# Mutating a minibinder against an Asteraceae C2 domain-containing protein

Target, a C2 domain-containing protein from Asteraceae: MAKRHSRDIELTIISAESLSLTGNRRVKKNPFVVIKIESNADEATEMDTGNGPNPTWNQKFFMNMPMNARFLTLEVRCRKFSGDHLIGSAWVPTSDFDGGYFPMNYLHLLSYRLRDRNGERNGIINISIKINNNGQRISQGVAVGVPLHLRY

Starting minibinder, 91 residues: MLTDEEIAEAMISAAKSLLGIESFASVKFYRNPKTGDYVLYVEDKNGESYLLFTSPSDDDLDSFKAVEATPEILALFKKEPLEELPVEIKR

The site centres on the target strand containing L109 to R113, which pairs with binder strand 4. Binder helix 1 lies against target E17, L109 and N126, helix 2 meets the loop bearing Y101, F102 and Y106, and an acidic binder loop faces target R115 and R121. All structures and binding outcomes here are computer predictions, not measurements.

## Trial 1: E72->F

Binder E72, in helix 2, only grazes target Y106. With E72->F, predicted binding weakens sharply. No reliable pose emerges, and so faint an original contact does little to explain the loss. The mutation is dropped.

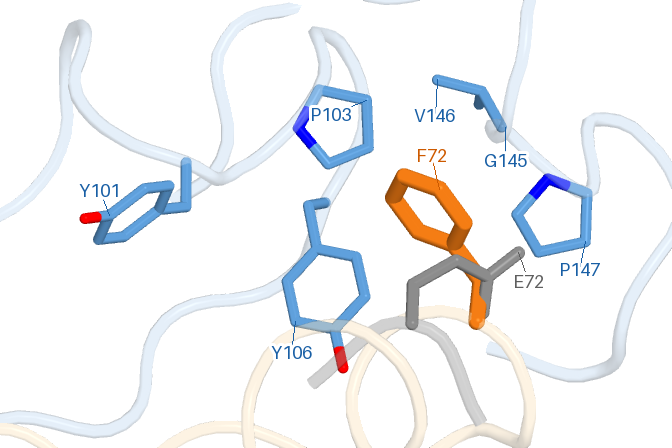
E72->F near target Y101, P103 and Y106, with the old side chain gray, the new one orange and target residues blue. Throughout, dashed lines are the polar contacts of just the one model drawn; the text counts only contacts that most of the models share.

## Trial 2: S17->I

Binder S17, in helix 1, hydrogen bonds to target E17. The S17->I form is predicted to perform far worse than the best design so far. The complex cannot be modelled with confidence. Isoleucine has no hydroxyl and probably puts greasy bulk against the carboxylate, so serine stays.

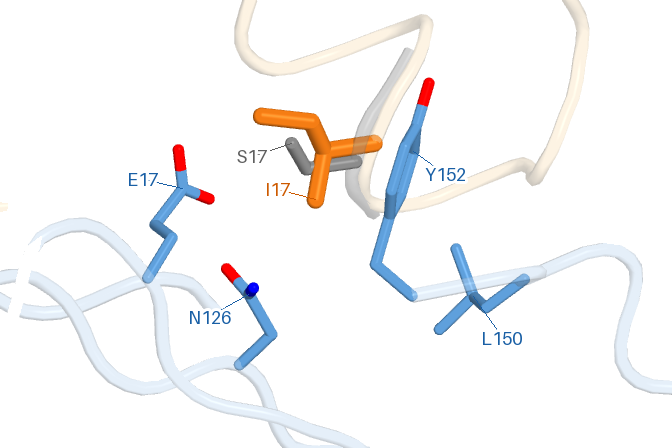
S17->I with target E17 and N126.

## Trial 3: S55->V

Binder loop residue S55 has no lasting target contact. S55->V yields a binder predicted to be looser than the best design so far, and is discarded.

Valine packs against target D96, but the pose moves. Binder D62 trades its salt bridge to target R115 for bridges to R113 and R121, and loses its backbone bond to R113. Binder K65 gains a hydrogen bond to target H108, while F64 stops packing on target S111. The disturbed strand pairing may outweigh the gains.

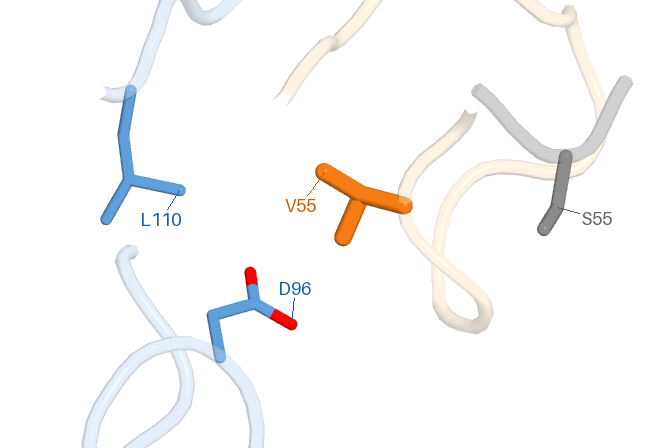
S55->V with target D96 and L110.

## Trial 4: K78->N

Binder K78, in helix 2, makes no consistent contact with the target. Applied to this binder, K78->N is predicted to benefit binding, and it is carried forward. The pose shifts, but asparagine makes no consistent contact either, leaving the gain unexplained.

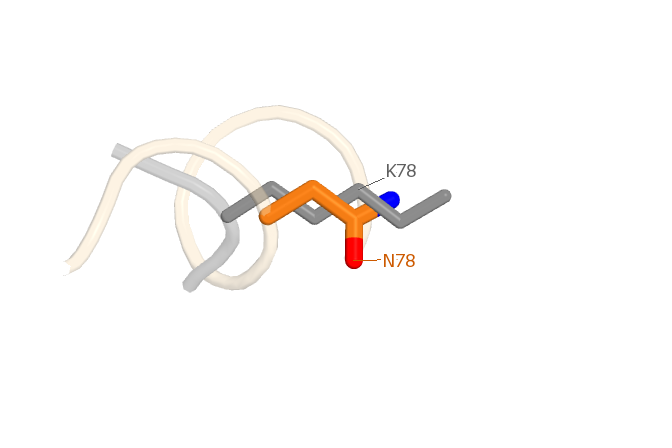
K78->N, with no target residue close enough to draw.

## Trial 5: S17->I

In the N78 background, binder S17 still hydrogen bonds to target E17. With S17->I, modelled binding drops steeply. Again there is no trustworthy pose, which supports the need for a small polar side chain here. Serine is retained.

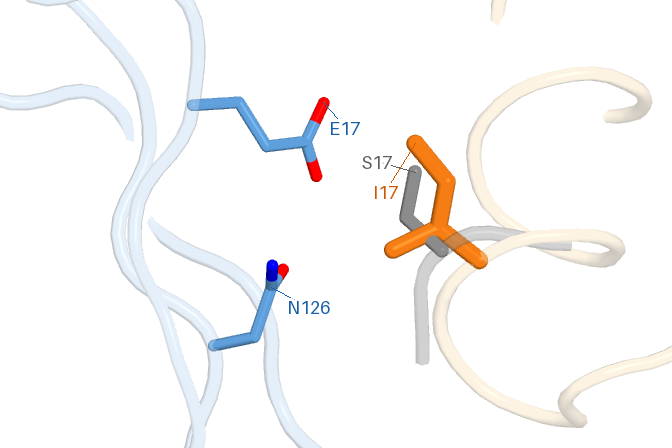
S17->I beside target E17 and N126.

## Trial 6: K28->R + L76->K

Binder K28, in strand 1, has no regular target contact, and L76, in helix 2, brushes target Y101. The K28->R + L76->K form is predicted to fare far worse than the best design so far, and is set aside. It has no dependable pose. A charge may suit this aromatic patch poorly, though the trial cannot separate the mutations.

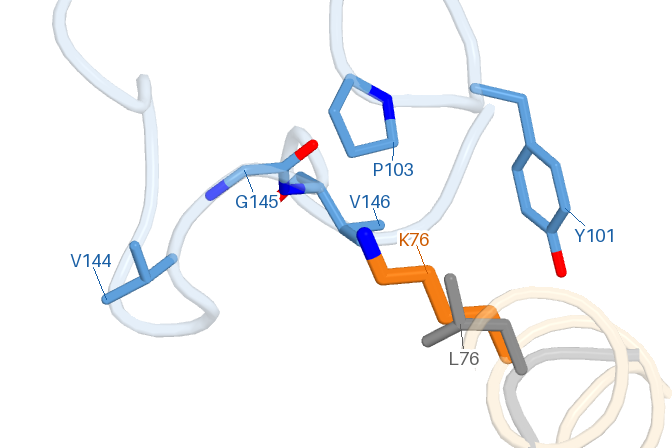
L76->K near target Y101 and P103.

## Trial 7: L18->I + F77->M

Binder L18, in helix 1, packs against target L109, L110, S111 and N126, while F77, in helix 2, just reaches target Y101. L18->I + F77->M gives a much looser predicted binder, and neither is kept.

M77 packs on target Y101 and F102, but I18 retains only L109 and S111. Branching nearer the backbone may cost isoleucine some reach, although either mutation could be responsible.

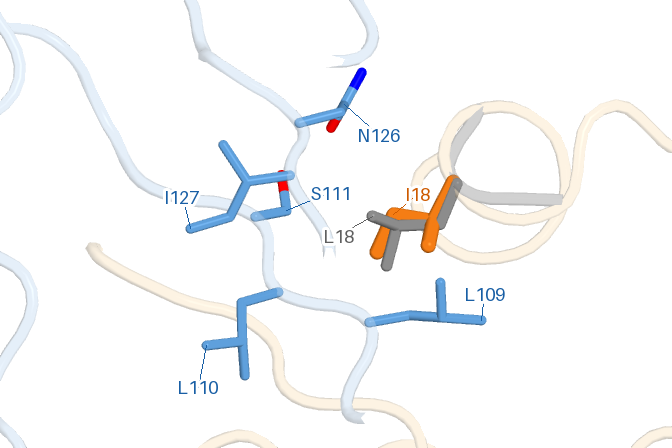
L18->I with target L109, L110, S111 and N126.

## Trial 8: V67->I

Binder V67, in strand 4, rests against target F102 and H108. V67->I is predicted to be highly beneficial and joins the best design so far. Isoleucine keeps F102 and exchanges H108 for Y106. Its extra carbon probably fills the space by these aromatic rings, while preserving the branched shape that strands favor.

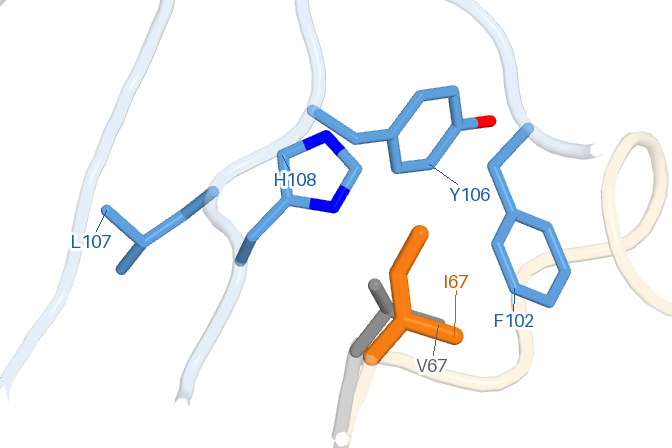
V67->I with target F102, Y106 and H108.

## Trial 9: K65->R + A66->K

In strand 4, binder K65 packs on target D96 and L110 and forms a salt bridge with D96. Binder A66 packs on target L109 and bonds to its backbone. With K65->R + A66->K, predicted binding is much weaker, so both are dropped.

No convincing pose is found. Arginine may fit the lysine's space poorly, or the new charge may be unwelcome beside target L109.

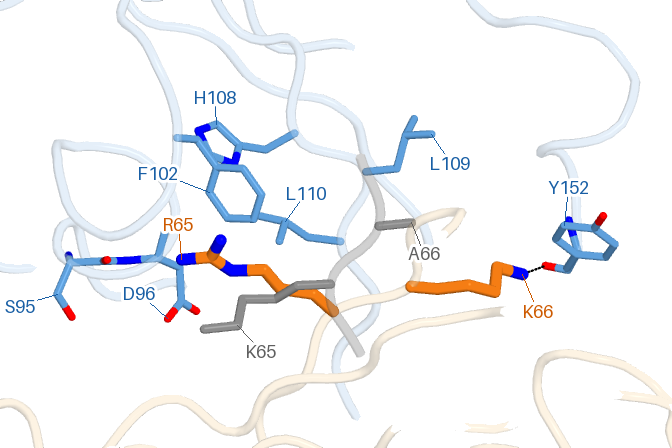
K65->R + A66->K with target D96, L109 and L110.

## Trial 10: K28->R

Binder K28 has no persistent contact with the target. The K28->R form is predicted to perform on a par with the best design so far, which stays unchanged. Arginine keeps the charge and likewise makes no lasting contact. This points to L76->K as the likelier cause in trial 6, although the background differed.

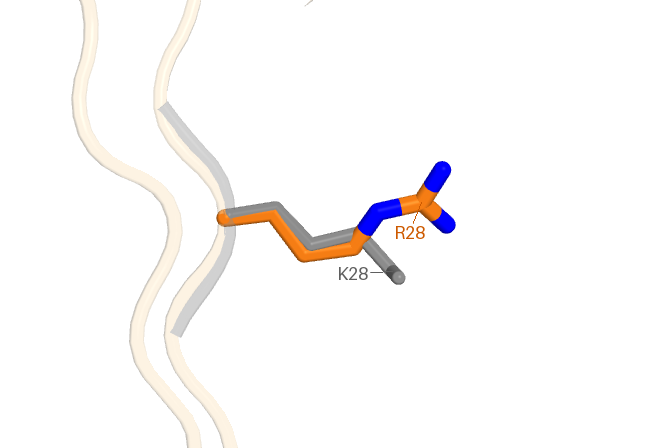
K28->R, with no target residue within drawing range.

## Trial 11: A14->Q + K28->R

Neither binder A14, in helix 1, nor K28 engages the target consistently. A14->Q + K28->R produces a tighter predicted binder, and both are carried forward.

Q14 hydrogen bonds to target E17, S111 and N126 and packs on S111 and I124, while R28 stays uninvolved. Since K28->R alone is neutral, glutamine probably earns the credit: its amide can both donate and accept hydrogen bonds in a polar patch beyond alanine's reach. Elsewhere, binder L61 gains a backbone hydrogen bond to target R113, while binder A66, I73 and L76 lose packing on target L109, packing on F102 and a backbone bond to Y101, respectively.

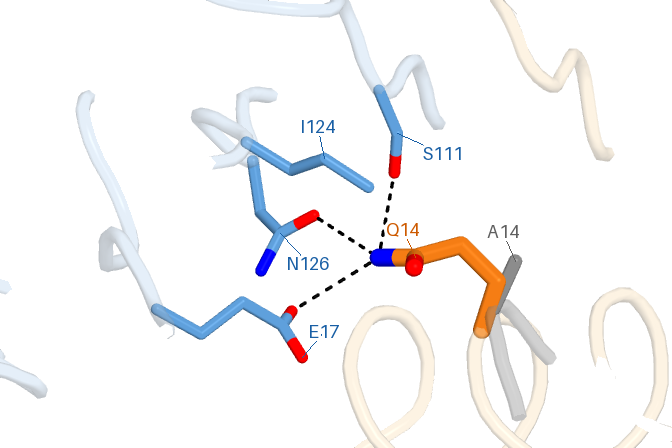
A14->Q with target E17, S111, I124 and N126.

## Trial 12: L18->I + A66->L

Binder L18 packs on target L109, L110 and N126, and A66 pairs with the L109 backbone. L18->I + A66->L is predicted to be severely detrimental, and is not adopted.

L66 adds packing on target L109, but I18 merely skims S111 and N126. The pose shifts, breaking binder K65's salt bridge to target D96, F53's packing on target F102 and T70's hydrogen bond to target Y106. Poorer packing by isoleucine echoes trial 7, though again it is not isolated.

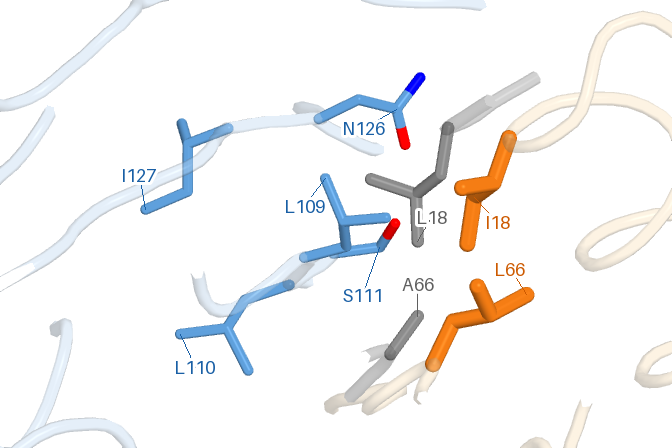
L18->I + A66->L with target L109, L110, S111 and N126.

## Trial 13: D60->E

Binder loop residue D60 forms salt bridges with target R113, R115 and R121, and packs on R121. With D60->E, predicted binding holds steady, and aspartate stays.

Glutamate bridges only to R115, while binder D62 and A66 gain packing on target R113 and L109, respectively. Negative charge near these arginines may matter more than the exact pairings.

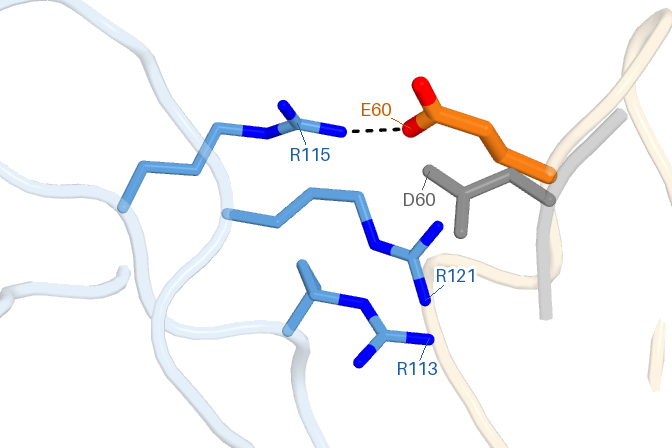
D60->E with target R113, R115 and R121.

## Trial 14: D60->A + E80->R

Binder D60 engages the same arginines, whereas E80, in another loop, has no stable target contact. The D60->A + E80->R form is predicted to do far worse than the best design so far, and is discarded.

A60 only packs on target R121, and R80 finds no partner. The binder moves, with F53 leaving target F102 and T70 leaving Y106. Lost salt bridges are a plausible cause, but the charge reversal at position 80 may contribute.

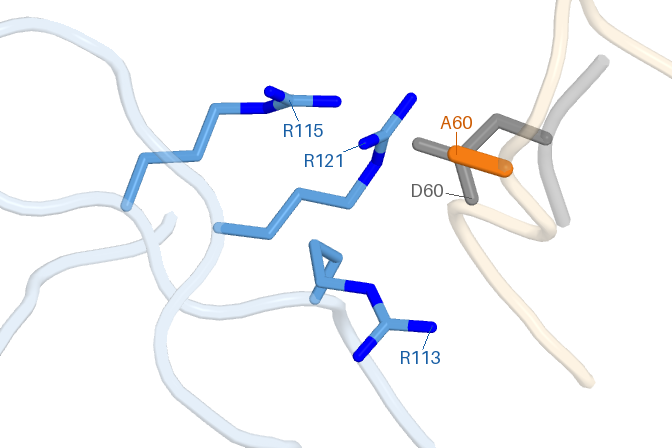
D60->A facing target R113, R115 and R121.

## Trial 15: L18->Y

Binder L18 nestles against target L109, L110 and N126. L18->Y results in a far looser predicted binder, so leucine remains. No credible pose is obtained. Tyrosine's large, rigid ring probably overfills a space that suits leucine.

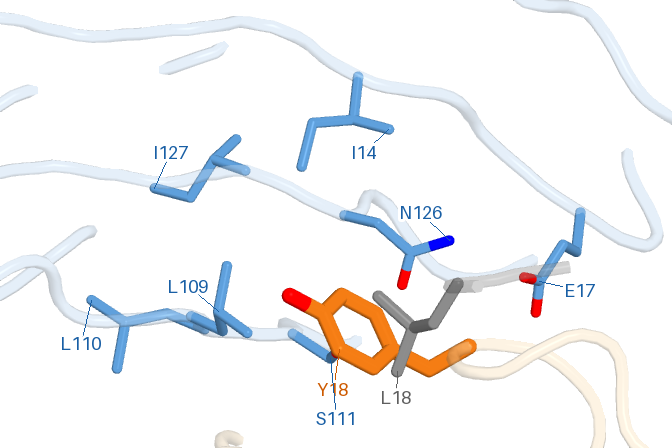
L18->Y with target L109, L110, S111 and N126.

## Trial 16: A66->L + I67->F

Binder A66 bonds to the backbone of target L109, and I67 packs on target F102 and Y106. A66->L + I67->F is predicted to be detrimental, and both are left behind.

These contacts survive, and L66 adds packing on L109. However, the pose shifts, and binder F53 and D60 stop packing on target F102 and R121, while T70 loses its hydrogen bond to target Y106. The combined bulk may displace the binder.

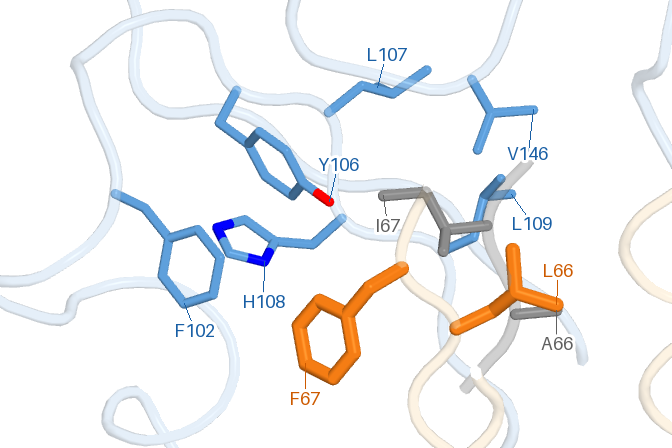
A66->L + I67->F with target F102, Y106 and L109.

## Trial 17: S17->Y + A66->M

Binder S17 hydrogen bonds to target E17, and A66 to the target L109 backbone. With S17->Y + A66->M, computed binding falls sharply, and neither is retained. The pose is too uncertain to read. Tyrosine has a hydroxyl but may be too large to replace serine, and methionine could also crowd the interface.

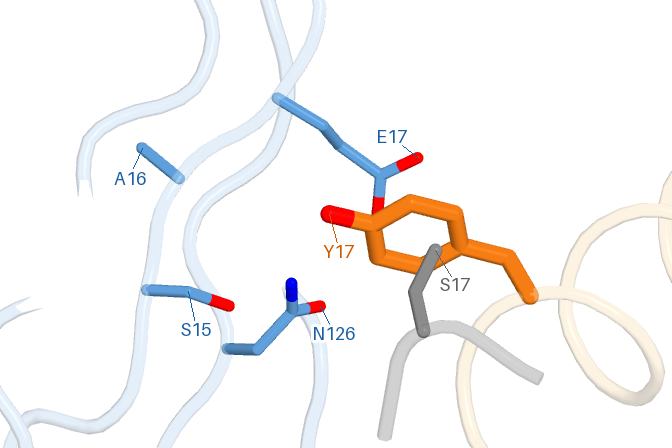
S17->Y near target E17 and N126.

## Trial 18: L19->M

Binder L19, in helix 1, lightly touches target L109. The L19->M form is predicted to perform far worse than the best design so far, and is dropped.

Methionine touches L109 just as lightly, yet the pose changes. Binder A66 and E68 gain contacts with target L109 and Y106, while F53, D60 and T70 lose the same interactions as in trial 16. The local contact does not explain this, though leucine may help position helix 1.

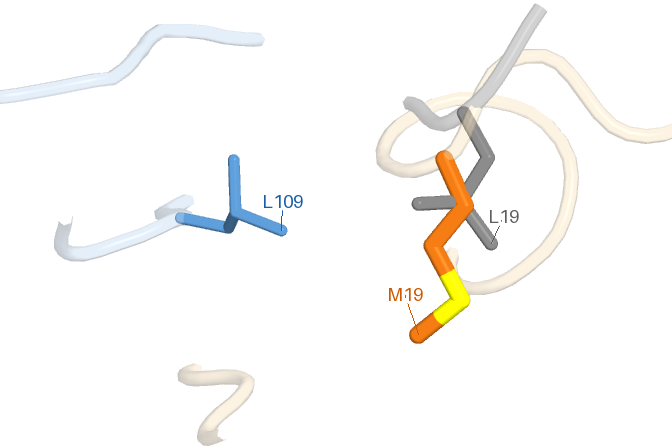
L19->M beside target L109.

## The best design and what the target wants

The best design carries A14->Q + K28->R + V67->I + K78->N. It is predicted to bind far better than the start, with a confidently modelled interface.

Final sequence: MLTDEEIAEAMISQAKSLLGIESFASVRFYRNPKTGDYVLYVEDKNGESYLLFTSPSDDDLDSFKAIEATPEILALFNKEPLEELPVEIKR

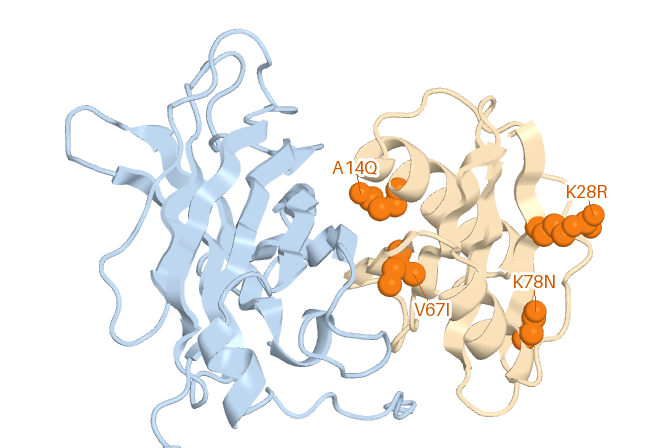
The final complex, with the target pale blue, the binder pale orange and side chains that differ from the start as orange spheres.

The predictions favor backbone pairing of binder D62, F64 and A66 with target R113, S111 and L109, flanked by K65 against target D96. Binder position 60 suits either acidic residue, facing the target's arginines alongside D62. In helix 1, they favor glutamine at 14 for target E17, S111 and N126, a small hydrogen bonder at 17, and leucines at 18 and 19. The target's F102 and Y106 suit isoleucine at binder position 67, supported by F53, T70, E72 and I73. Asparagine at 78 helps for reasons the contacts do not reveal.

The predictions argue against bulk at binder position 17, tyrosine at 18, methionine at 19, valine at 55 and phenylalanine at 72. Isoleucine at 18, larger residues at 66, lysine at 76 and loss of the charge at 60 are also suspect, though tested only alongside other mutations. Added packing often fails to help when the pose shifts and established contacts are lost.